Side-chain chemistry at a helical face of MraZ

A largely helical protein face poses an awkward problem for a binder. Its backbone hydrogen bonds are mostly satisfied internally, so a partner must rely heavily on side chains, covering nonpolar patches while accommodating the charges between them. The site considered here, on the transcriptional regulator MraZ from Nakamurella, mixed alanines and larger hydrophobic residues with histidines and charged groups. None of the binders described was made or assayed; every structure and every effect on binding is a computed prediction.

The target, possibly a single domain of the protein: MDEKGRITLPAKFRDRTAGGVMLLRGQDRALFILTLAGFAKFAHNAIHADITDERQIGFQRYMLANAEDQHPDAQGRITIPAKMRDYAQLTKDIVLNGAGLRMEVWAADRWNQYQAAQEEAYATPARGVFDA

The starting design, a 93-residue minibinder: NLEEELEELQVIDKILEFKMEIVLEKIFELLEELEEIEESDDDSEDQKIKEKKTKKKIPILMDILKPLLKAWGEVFIPSEKVKKEMAEEKKNQ

Predicted starting complex, target first:
Amino acid sequence: MDEKGRITLPAKFRDRTAGGVMLLRGQDRALFILTLAGFAKFAHNAIHADITDERQIGFQRYMLANAEDQHPDAQGRITIPAKMRDYAQLTKDIVLNGAGLRMEVWAADRWNQYQAAQEEAYATPARGVFDA
Amino acid sequence: NLEEELEELQVIDKILEFKMEIVLEKIFELLEELEEIEESDDDSEDQKIKEKKTKKKIPILMDILKPLLKAWGEVFIPSEKVKKEMAEEKKNQ
Repeated sequence: MDEKGRITLPAKFRDRTAGGVMLLRGQDRALFILTLAGFAKFAHNAIHADITDERQIGFQRYMLANAEDQHPDAQGRITIPAKMRDYAQLTKDIVLNGAGLRMEVWAADRWNQYQAAQEEAYATPARGVFDA
Repeated sequence: NLEEELEELQVIDKILEFKMEIVLEKIFELLEELEEIEESDDDSEDQKIKEKKTKKKIPILMDILKPLLKAWGEVFIPSEKVKKEMAEEKKNQ
């Protein structure tokens, strides 16, 4: 990420961004980057979601309400707004992960901590999971 | 009274969902139209004009959708507060 808060989108994702992208505050202090099609689908699914978990409903509405559109420049770069950089605790060192219609932006330190926590949970599963 | 307050918030919530759904259906329609244009390999002037008009509509619809999403999130917190207050009054009866 450069000094102006710009990141370069991968070429394979960039081809799907001609109309712009939506930037969302995601779970675990990550940011989500969605294509317009991905965002519309996400919003549609949130409107029609089975609302049995109050925290899940609140988080989905929070993500959608604070979404911001961004338009990649000729070099495939988008600017991450200062408020979203603060939310995700972004520094110069970031990790950009992607699958399908969604990419995730993580502070590198946050990503390493997340990976370490996931490896620990996998290596030492809750005792009741296998004793059923 | 709390029941009337909750009903009003639920009506507002449904109005917002209805408006968002109309806008989203149009966005889906335009995105499908653009995909069809890309698949056709038609480079005629008529197709170039259609593509340009379709692309201009999407940002307009997104500008309509964003305030609706914001309002939708803002209705959620008051609705949950009223529901909790009604549950507490029921326990005290």

The binder's first helix lay along the target from Ala37 to Ile47, and its second ran from target Met22 and Asp69 toward Ile57 and Arg61. Each mutant carried one replacement and was compared with the parent sequence, meaning the best design up to that point. Replacements always refer to the binder.

1. L69W was predicted to diminish binding. In the parent sequence, Leu69 of the binder's second helix packed against target Phe39 and Leu64. With tryptophan there, no reliable bound arrangement emerged. Both side chains are hydrophobic, so the likely difficulty was size: a rigid indole may not fit where the two surfaces approach closely. Leucine was retained.

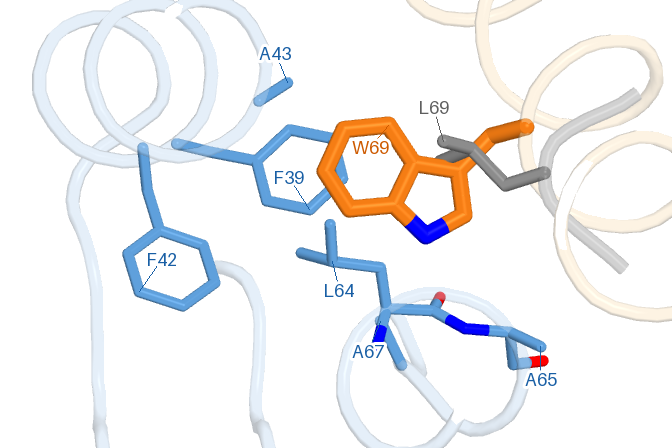
L69W near target Phe39, Ala43 and Leu64, with the old side chain in gray, the new one in orange and target residues in blue. Here and below, any dashes link polar atoms that lie close in one sampled model; the text counts only contacts that most of the models share.

2. L24Y brought a large predicted loss. Binder Leu24, in the first helix, rested on target Ala40, Ala43 and His44, and the tyrosine mutant could not be placed on the target with confidence. Alanines form a low, nonpolar floor that suits a compact aliphatic group. A long, flat phenol probably matched it poorly, and the replacement was discarded.

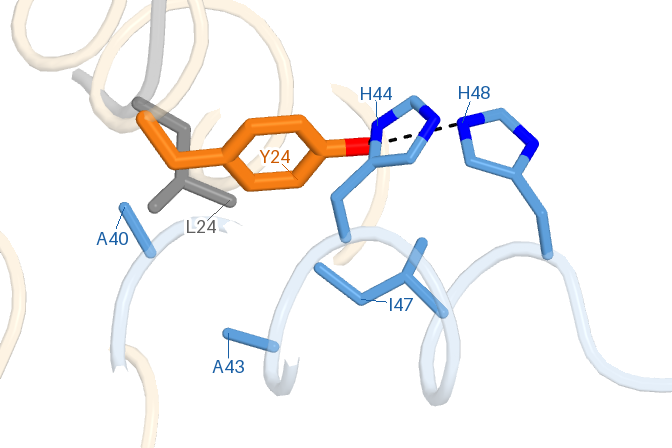
L24Y beside target Ala40, Ala43, His44 and Ile47.

3. L65R was predicted to be deleterious. Leu65, in the binder's second helix, only grazed target Phe39, whereas arginine lay against target Met22 and Asp69 and formed a salt bridge with the latter. Elsewhere, binder Glu21 and Glu25 picked up contacts, but Met20, Leu24 and Met62 lost their packing on target Ile47, Ala40 and Met22, respectively. Binder Lys14 also came near the like-charged target Arg61. The new ion pair apparently did not repay these disturbances, and the parent stood.

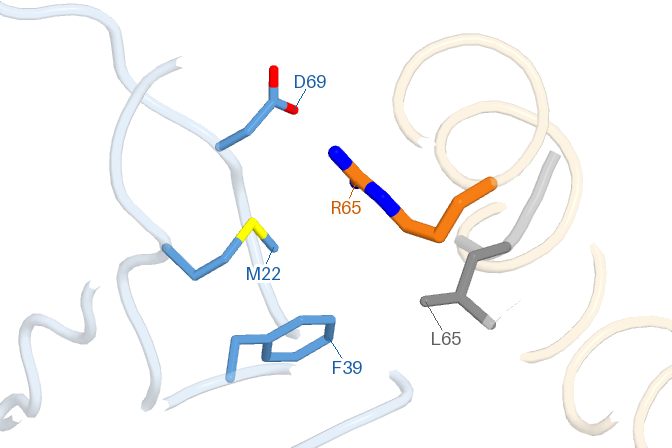
L65R with target Met22, Phe39 and Asp69.

4. For E17R, the predicted effect was neutral. Glu17, in the binder's first helix, packed on target Ile47. Arginine preserved that contact and added a hydrogen bond to the same residue's backbone, while binder Phe76 lost touch with target Ile57. Both side chains carry a polar tip on a stretch of methylene groups, which may explain why reversing the charge was tolerated. With no advantage, the replacement was not adopted.

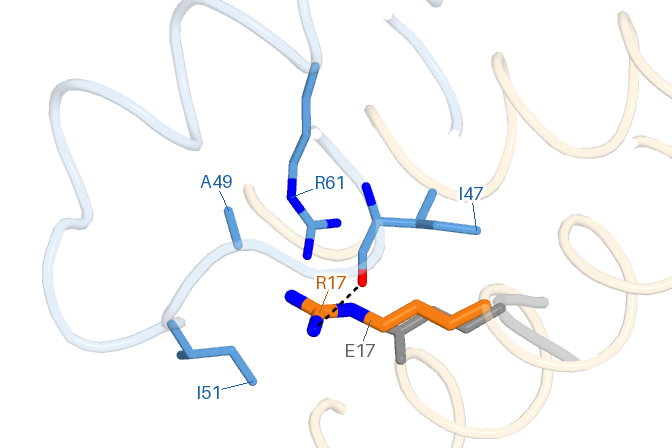
E17R among target Ile47, Ala49, Ile51 and Arg61.

5. D13Y led to a predicted loss of binding. Asp13, in the first helix of the binder, formed a salt bridge with target Arg61. Tyrosine hydrogen-bonded to that arginine and packed against it, but offered no negative charge, and binder Phe76 came away from target Ile57 and Gly58. Either change could have contributed to the loss. Aspartate stayed.

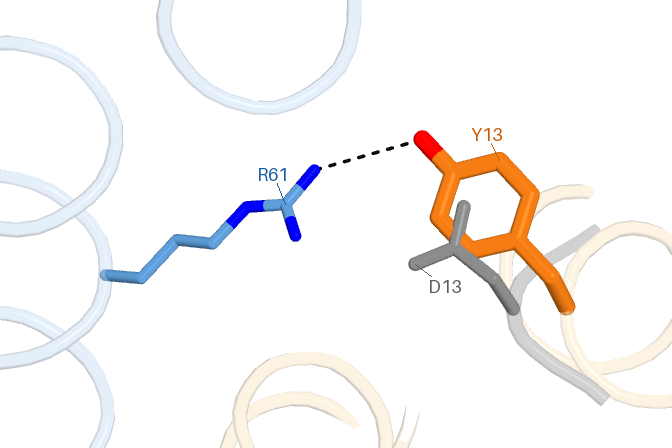
D13Y next to target Arg61.

6. K90R was predicted to leave binding essentially unchanged. Position 90 lay near the end of the binder's second helix, where neither lysine nor arginine made a persistent contact with the target. Exchanging one long cation for another away from the interface would be expected to matter little, and the parent sequence was kept.

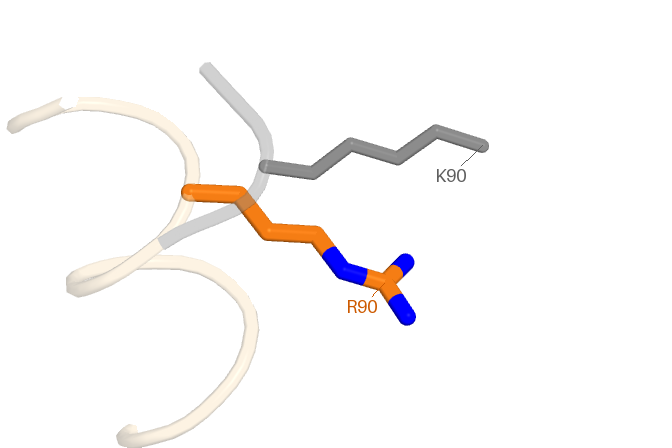
K90R, with no target residue close enough to be drawn.

7. W72F was predicted to weaken binding. Trp72, in the binder's second helix, packed on target Ala46, Ile47 and Arg61 and made a hydrogen bond to Arg61 involving the backbone. Phenylalanine kept both interactions with the arginine and touched target Leu64, but no longer reached Ala46 or Ile47. Binder Met62 also moved from target Phe39 to Leu36. The larger indole seemed valuable because it spanned two parts of the site, which a single ring could not do. Tryptophan remained.

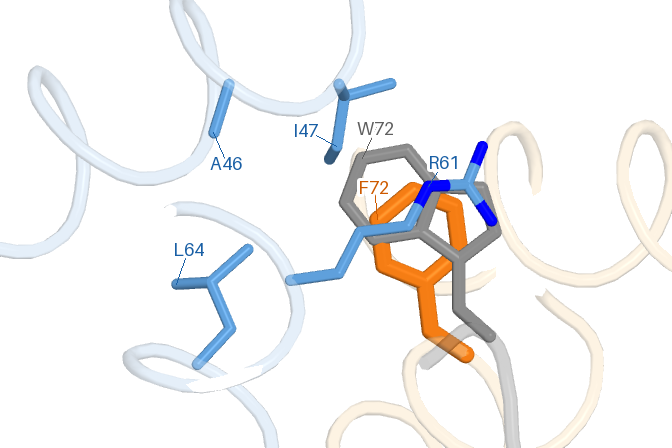
W72F with target Ala46, Ile47, Arg61 and Leu64.

8. L24H was predicted to be strongly deleterious. The first-helix leucine's packing on target Ala40, Ala43 and His44 gave way to a complex with no dependable geometry. Histidine is smaller than tyrosine, so bulk alone was an unlikely explanation for both results. Each, however, put a flat ring bearing polar atoms over a patch of methyl groups, which offer no hydrogen-bonding partners. The parent was unchanged.

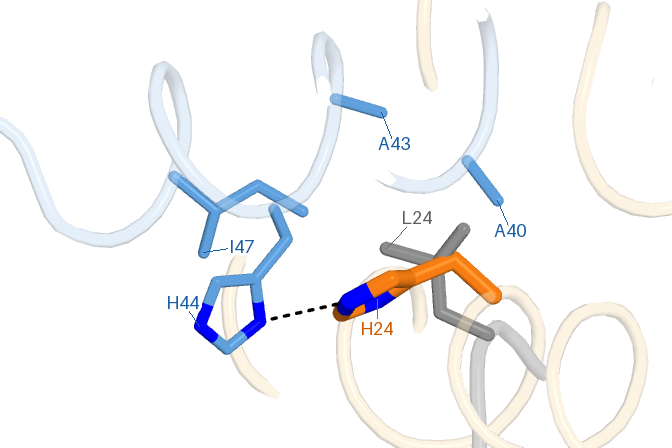
L24H beside target Ala40, Ala43, His44 and Ile47.

9. L31M was predicted to boost binding. Leu31, in the binder's first helix, touched target Ala37, and methionine reached Leu36 as well. Binder Met62 traded target Met22 for Leu36. At the other end of the interface, binder Ser79 formed hydrogen bonds with target Glu54, and binder Glu80 no longer sat close to that like charge. The longer, unbranched methionine plausibly covered the hydrophobic edge better, although the distant changes may have shared in the gain. This mutant became the parent sequence.

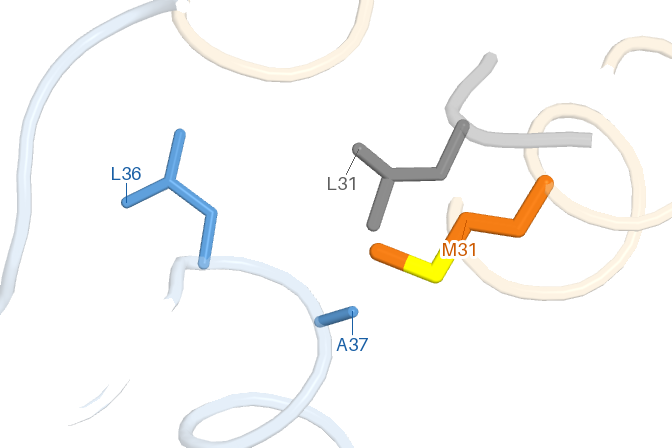
L31M next to target Leu36 and Ala37.

10. E17D gave a predicted loss. In the new parent, binder Glu17 both packed on target Ile47 and formed a salt bridge with target Arg61. Aspartate, with the same charge but one methylene fewer, maintained neither contact. The hydrogen bonds from binder Ser79 to target Glu54 also vanished, and binder Glu80 again approached that acid. Since the long arginine had been tolerated here, reach appeared to matter more than the sign of the charge. Glutamate was kept.

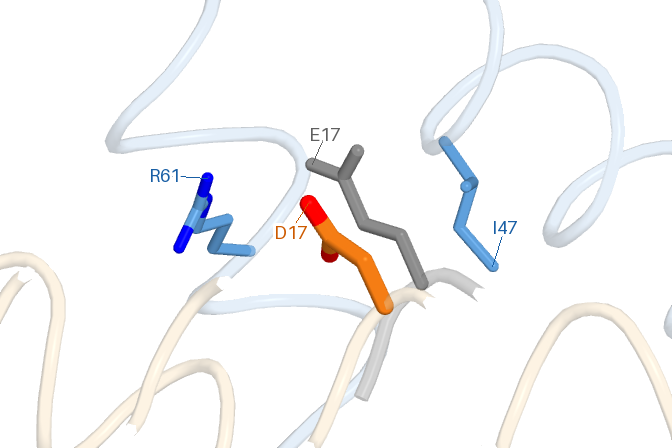
E17D with target Ile47 and Arg61.

11. L24G was predicted to diminish binding sharply. Glycine removed the binder side chain that had covered target Ala40, Ala43 and His44, and no trustworthy bound structure was obtained. It presumably left a gap in the interface, and its flexible backbone may also have destabilized the first helix. Avoiding a polar ring was evidently not enough, and the replacement was dropped.

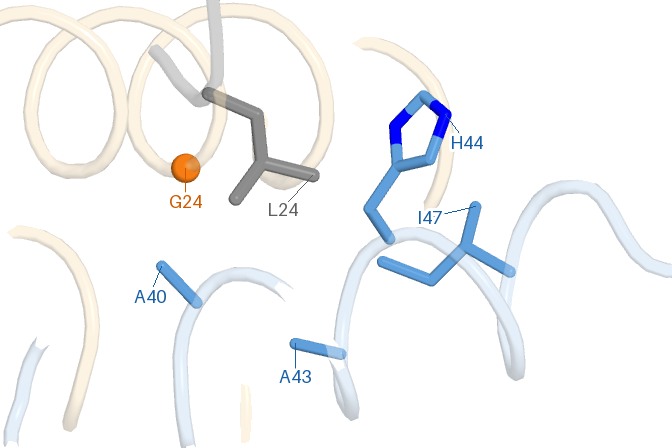
L24G beside target Ala40, Ala43, His44 and Ile47.

12. With M20Y came a large predicted loss. Binder Met20, one helical turn from Leu24, packed on target Ile47, whereas the tyrosine mutant had no well-defined position on the target. Methionine can bend around a branched neighbor, and a rigid phenol may have been unable to fit the same space, though there were no modelled contacts to confirm this. Methionine stayed.

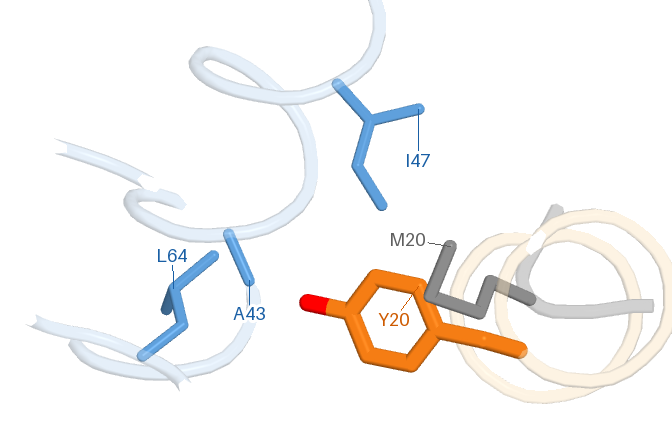
M20Y among target Ala43, Ile47 and Leu64.

13. L24I was predicted to be neutral. Isoleucine held on to target Ala43 and His44 but gave up the leucine's contact with Ala40. It has the same volume and nonpolar character as leucine, with the branch one carbon closer to the backbone. Together with the tyrosine, histidine and glycine mutants, this suggested that binder position 24 needed a medium-sized aliphatic group, with some freedom in its shape. Leucine was left in place.

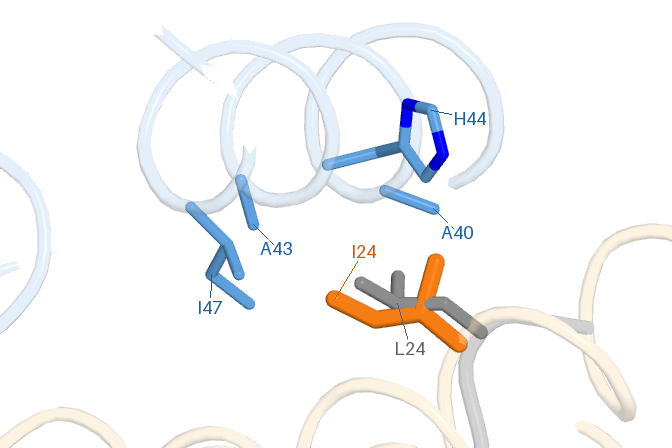
L24I beside target Ala40, Ala43, His44 and Ile47.

14. K66V was predicted to be deleterious. Lys66, in the binder's second helix, formed a salt bridge with target Asp69, which valine could only pack against. Binder Glu21 and Trp72 gained packing on target His48 and Leu64, respectively, but the hydrogen bonds from Trp72 to target Arg61 and from Ser79 to target Glu54 were lost. A short hydrocarbon cannot compensate a carboxylate, and valine is also a poorer helix former, so either factor may have counted. Lysine was retained.

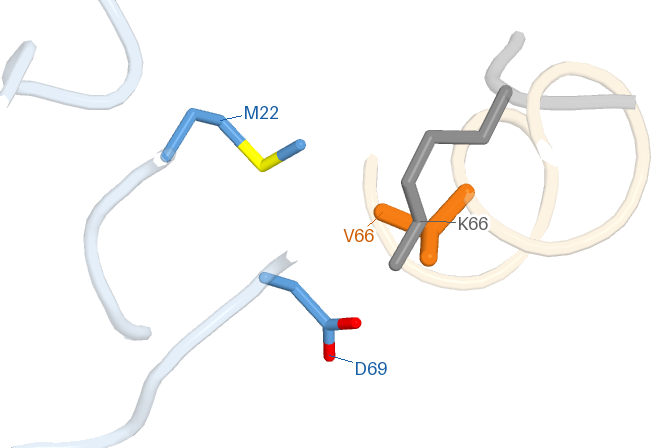
K66V with target Met22 and Asp69.

15. F28E produced no appreciable change in predicted binding. Phe28, in the binder's first helix, lay on target Ala40, Lys41 and His44. Glutamate kept the packing on Ala40 and His44 and added a hydrogen bond to the histidine. Binder Met62 and Trp72 gained packing, while the arrangement around target Glu54 became less favorable. Polar interaction seemed able to substitute for some aromatic surface at this position, but the replacement was not carried forward.

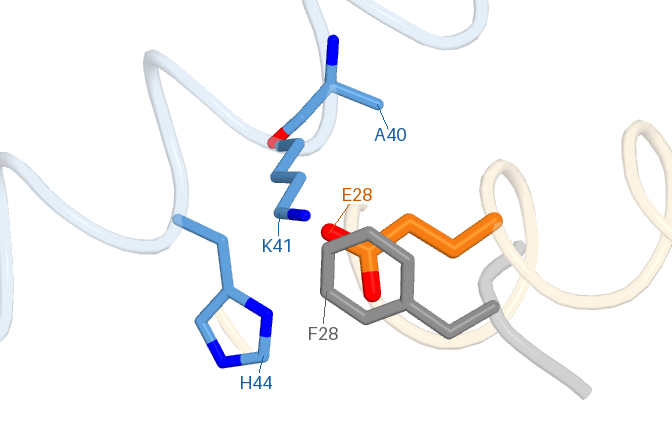
F28E near target Ala40, Lys41 and His44.

16. F76Q was predicted to diminish binding greatly. Phe76, in the binder's second helix, covered target Ile57, Gly58 and Arg61, whereas glutamine made no lasting contact. A glycine leaves a hollow on a helix surface where a flat ring can settle, here flanked by isoleucine and the arginine side chain. A flexible, polar amide probably had little reason to leave water for such a site. The parent sequence was kept.

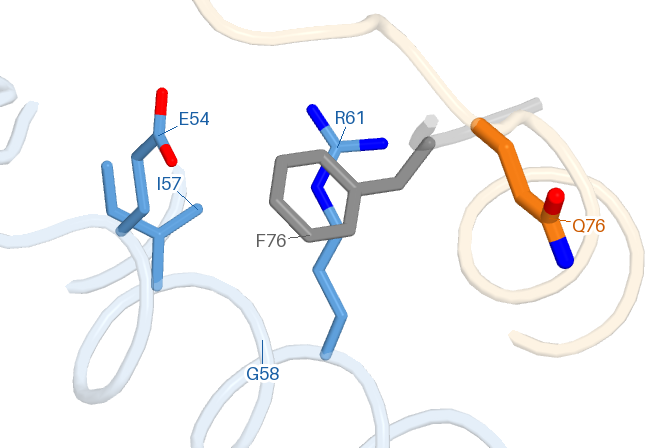
F76Q with target Glu54, Ile57, Gly58 and Arg61.

17. For E17L, the prediction was a loss of binding. Leucine only brushed target Ile47 and Arg61, both of which the first-helix glutamate had engaged, and the binder shifted on the target. Some new contacts formed, including a salt bridge from binder Glu35 to target Lys41. However, binder Asp13, Met20 and Leu24 lost their contacts with target Arg61, Ile47 and His44, respectively. Across its variants, position 17 appeared to prefer a long side chain with a polar end, and glutamate remained.

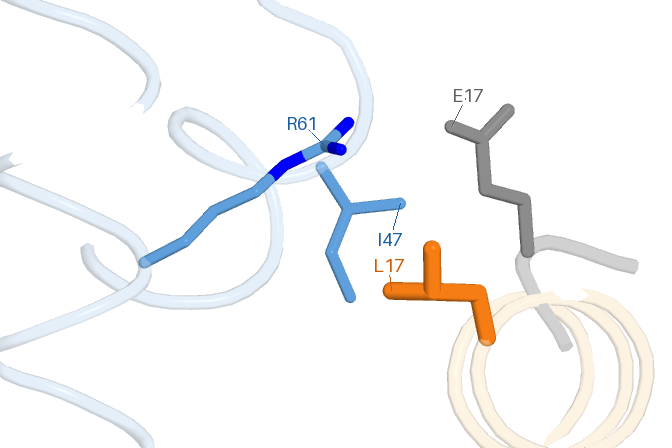
E17L with target Ile47 and Arg61.

18. L69A yielded a predicted gain. Alanine, in the binder's second helix, kept the leucine's contact with target Phe39 and gave up Leu64. Neighboring residues became more engaged: binder Leu65 packed on target Phe39 and Ala40, and binder Lys70 hydrogen-bonded to the backbone of target Ala65. These changes came despite the loss of the Glu17 salt bridge and the Ser79 hydrogen bonds in the binder. A smaller side chain may have let the helix settle closer, consistent with the loss predicted for tryptophan here. The replacement was adopted.

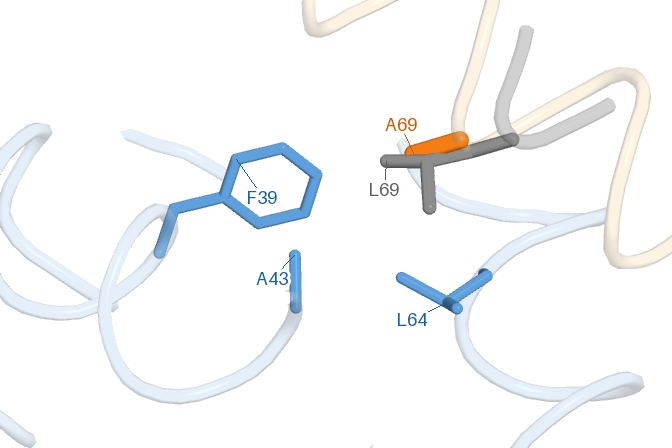
L69A among target Phe39, Ala43 and Leu64.

The best design overall was L31M+L69A, with a large predicted gain over the starting design and a confidently modelled interface.

Its sequence: NLEEELEELQVIDKILEFKMEIVLEKIFELMEELEEIEESDDDSEDQKIKEKKTKKKIPILMDILKPLAKAWGEVFIPSEKVKKEMAEEKKNQ

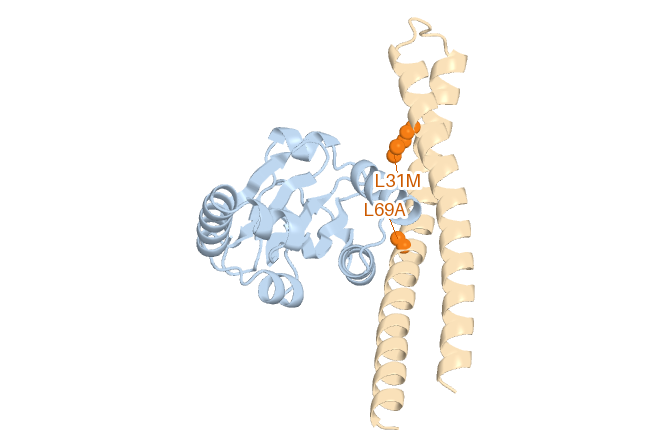
The whole final complex, with the target in pale blue, the binder in pale orange and the side chains that differ from the start as orange spheres.

The predictions favored a binder built around closely fitted hydrophobic contacts. These were leucine or isoleucine at binder position 24 over target Ala43 and His44, methionine at 20 against target Ile47, tryptophan at 72 spanning target Ala46, Ile47 and Arg61, and phenylalanine at 76 over target Ile57 and Gly58. Methionine was preferred at 31, beside target Ala37, and alanine at 69, facing target Phe39. Around this core, the models favored aspartate at 13 for target Arg61, lysine at 66 for target Asp69, and a long, polar-tipped residue at 17. Positions 28 and 90 tolerated the replacements tried.

The predictions disfavored bulky rings at binder positions 20 and 69, polar rings or glycine at 24, and smaller substitutes for the aromatics at 72 and 76. They also argued against neutralizing the charges at 13 and 66, or adding a salt bridge at the expense of existing packing, as happened with arginine at 65.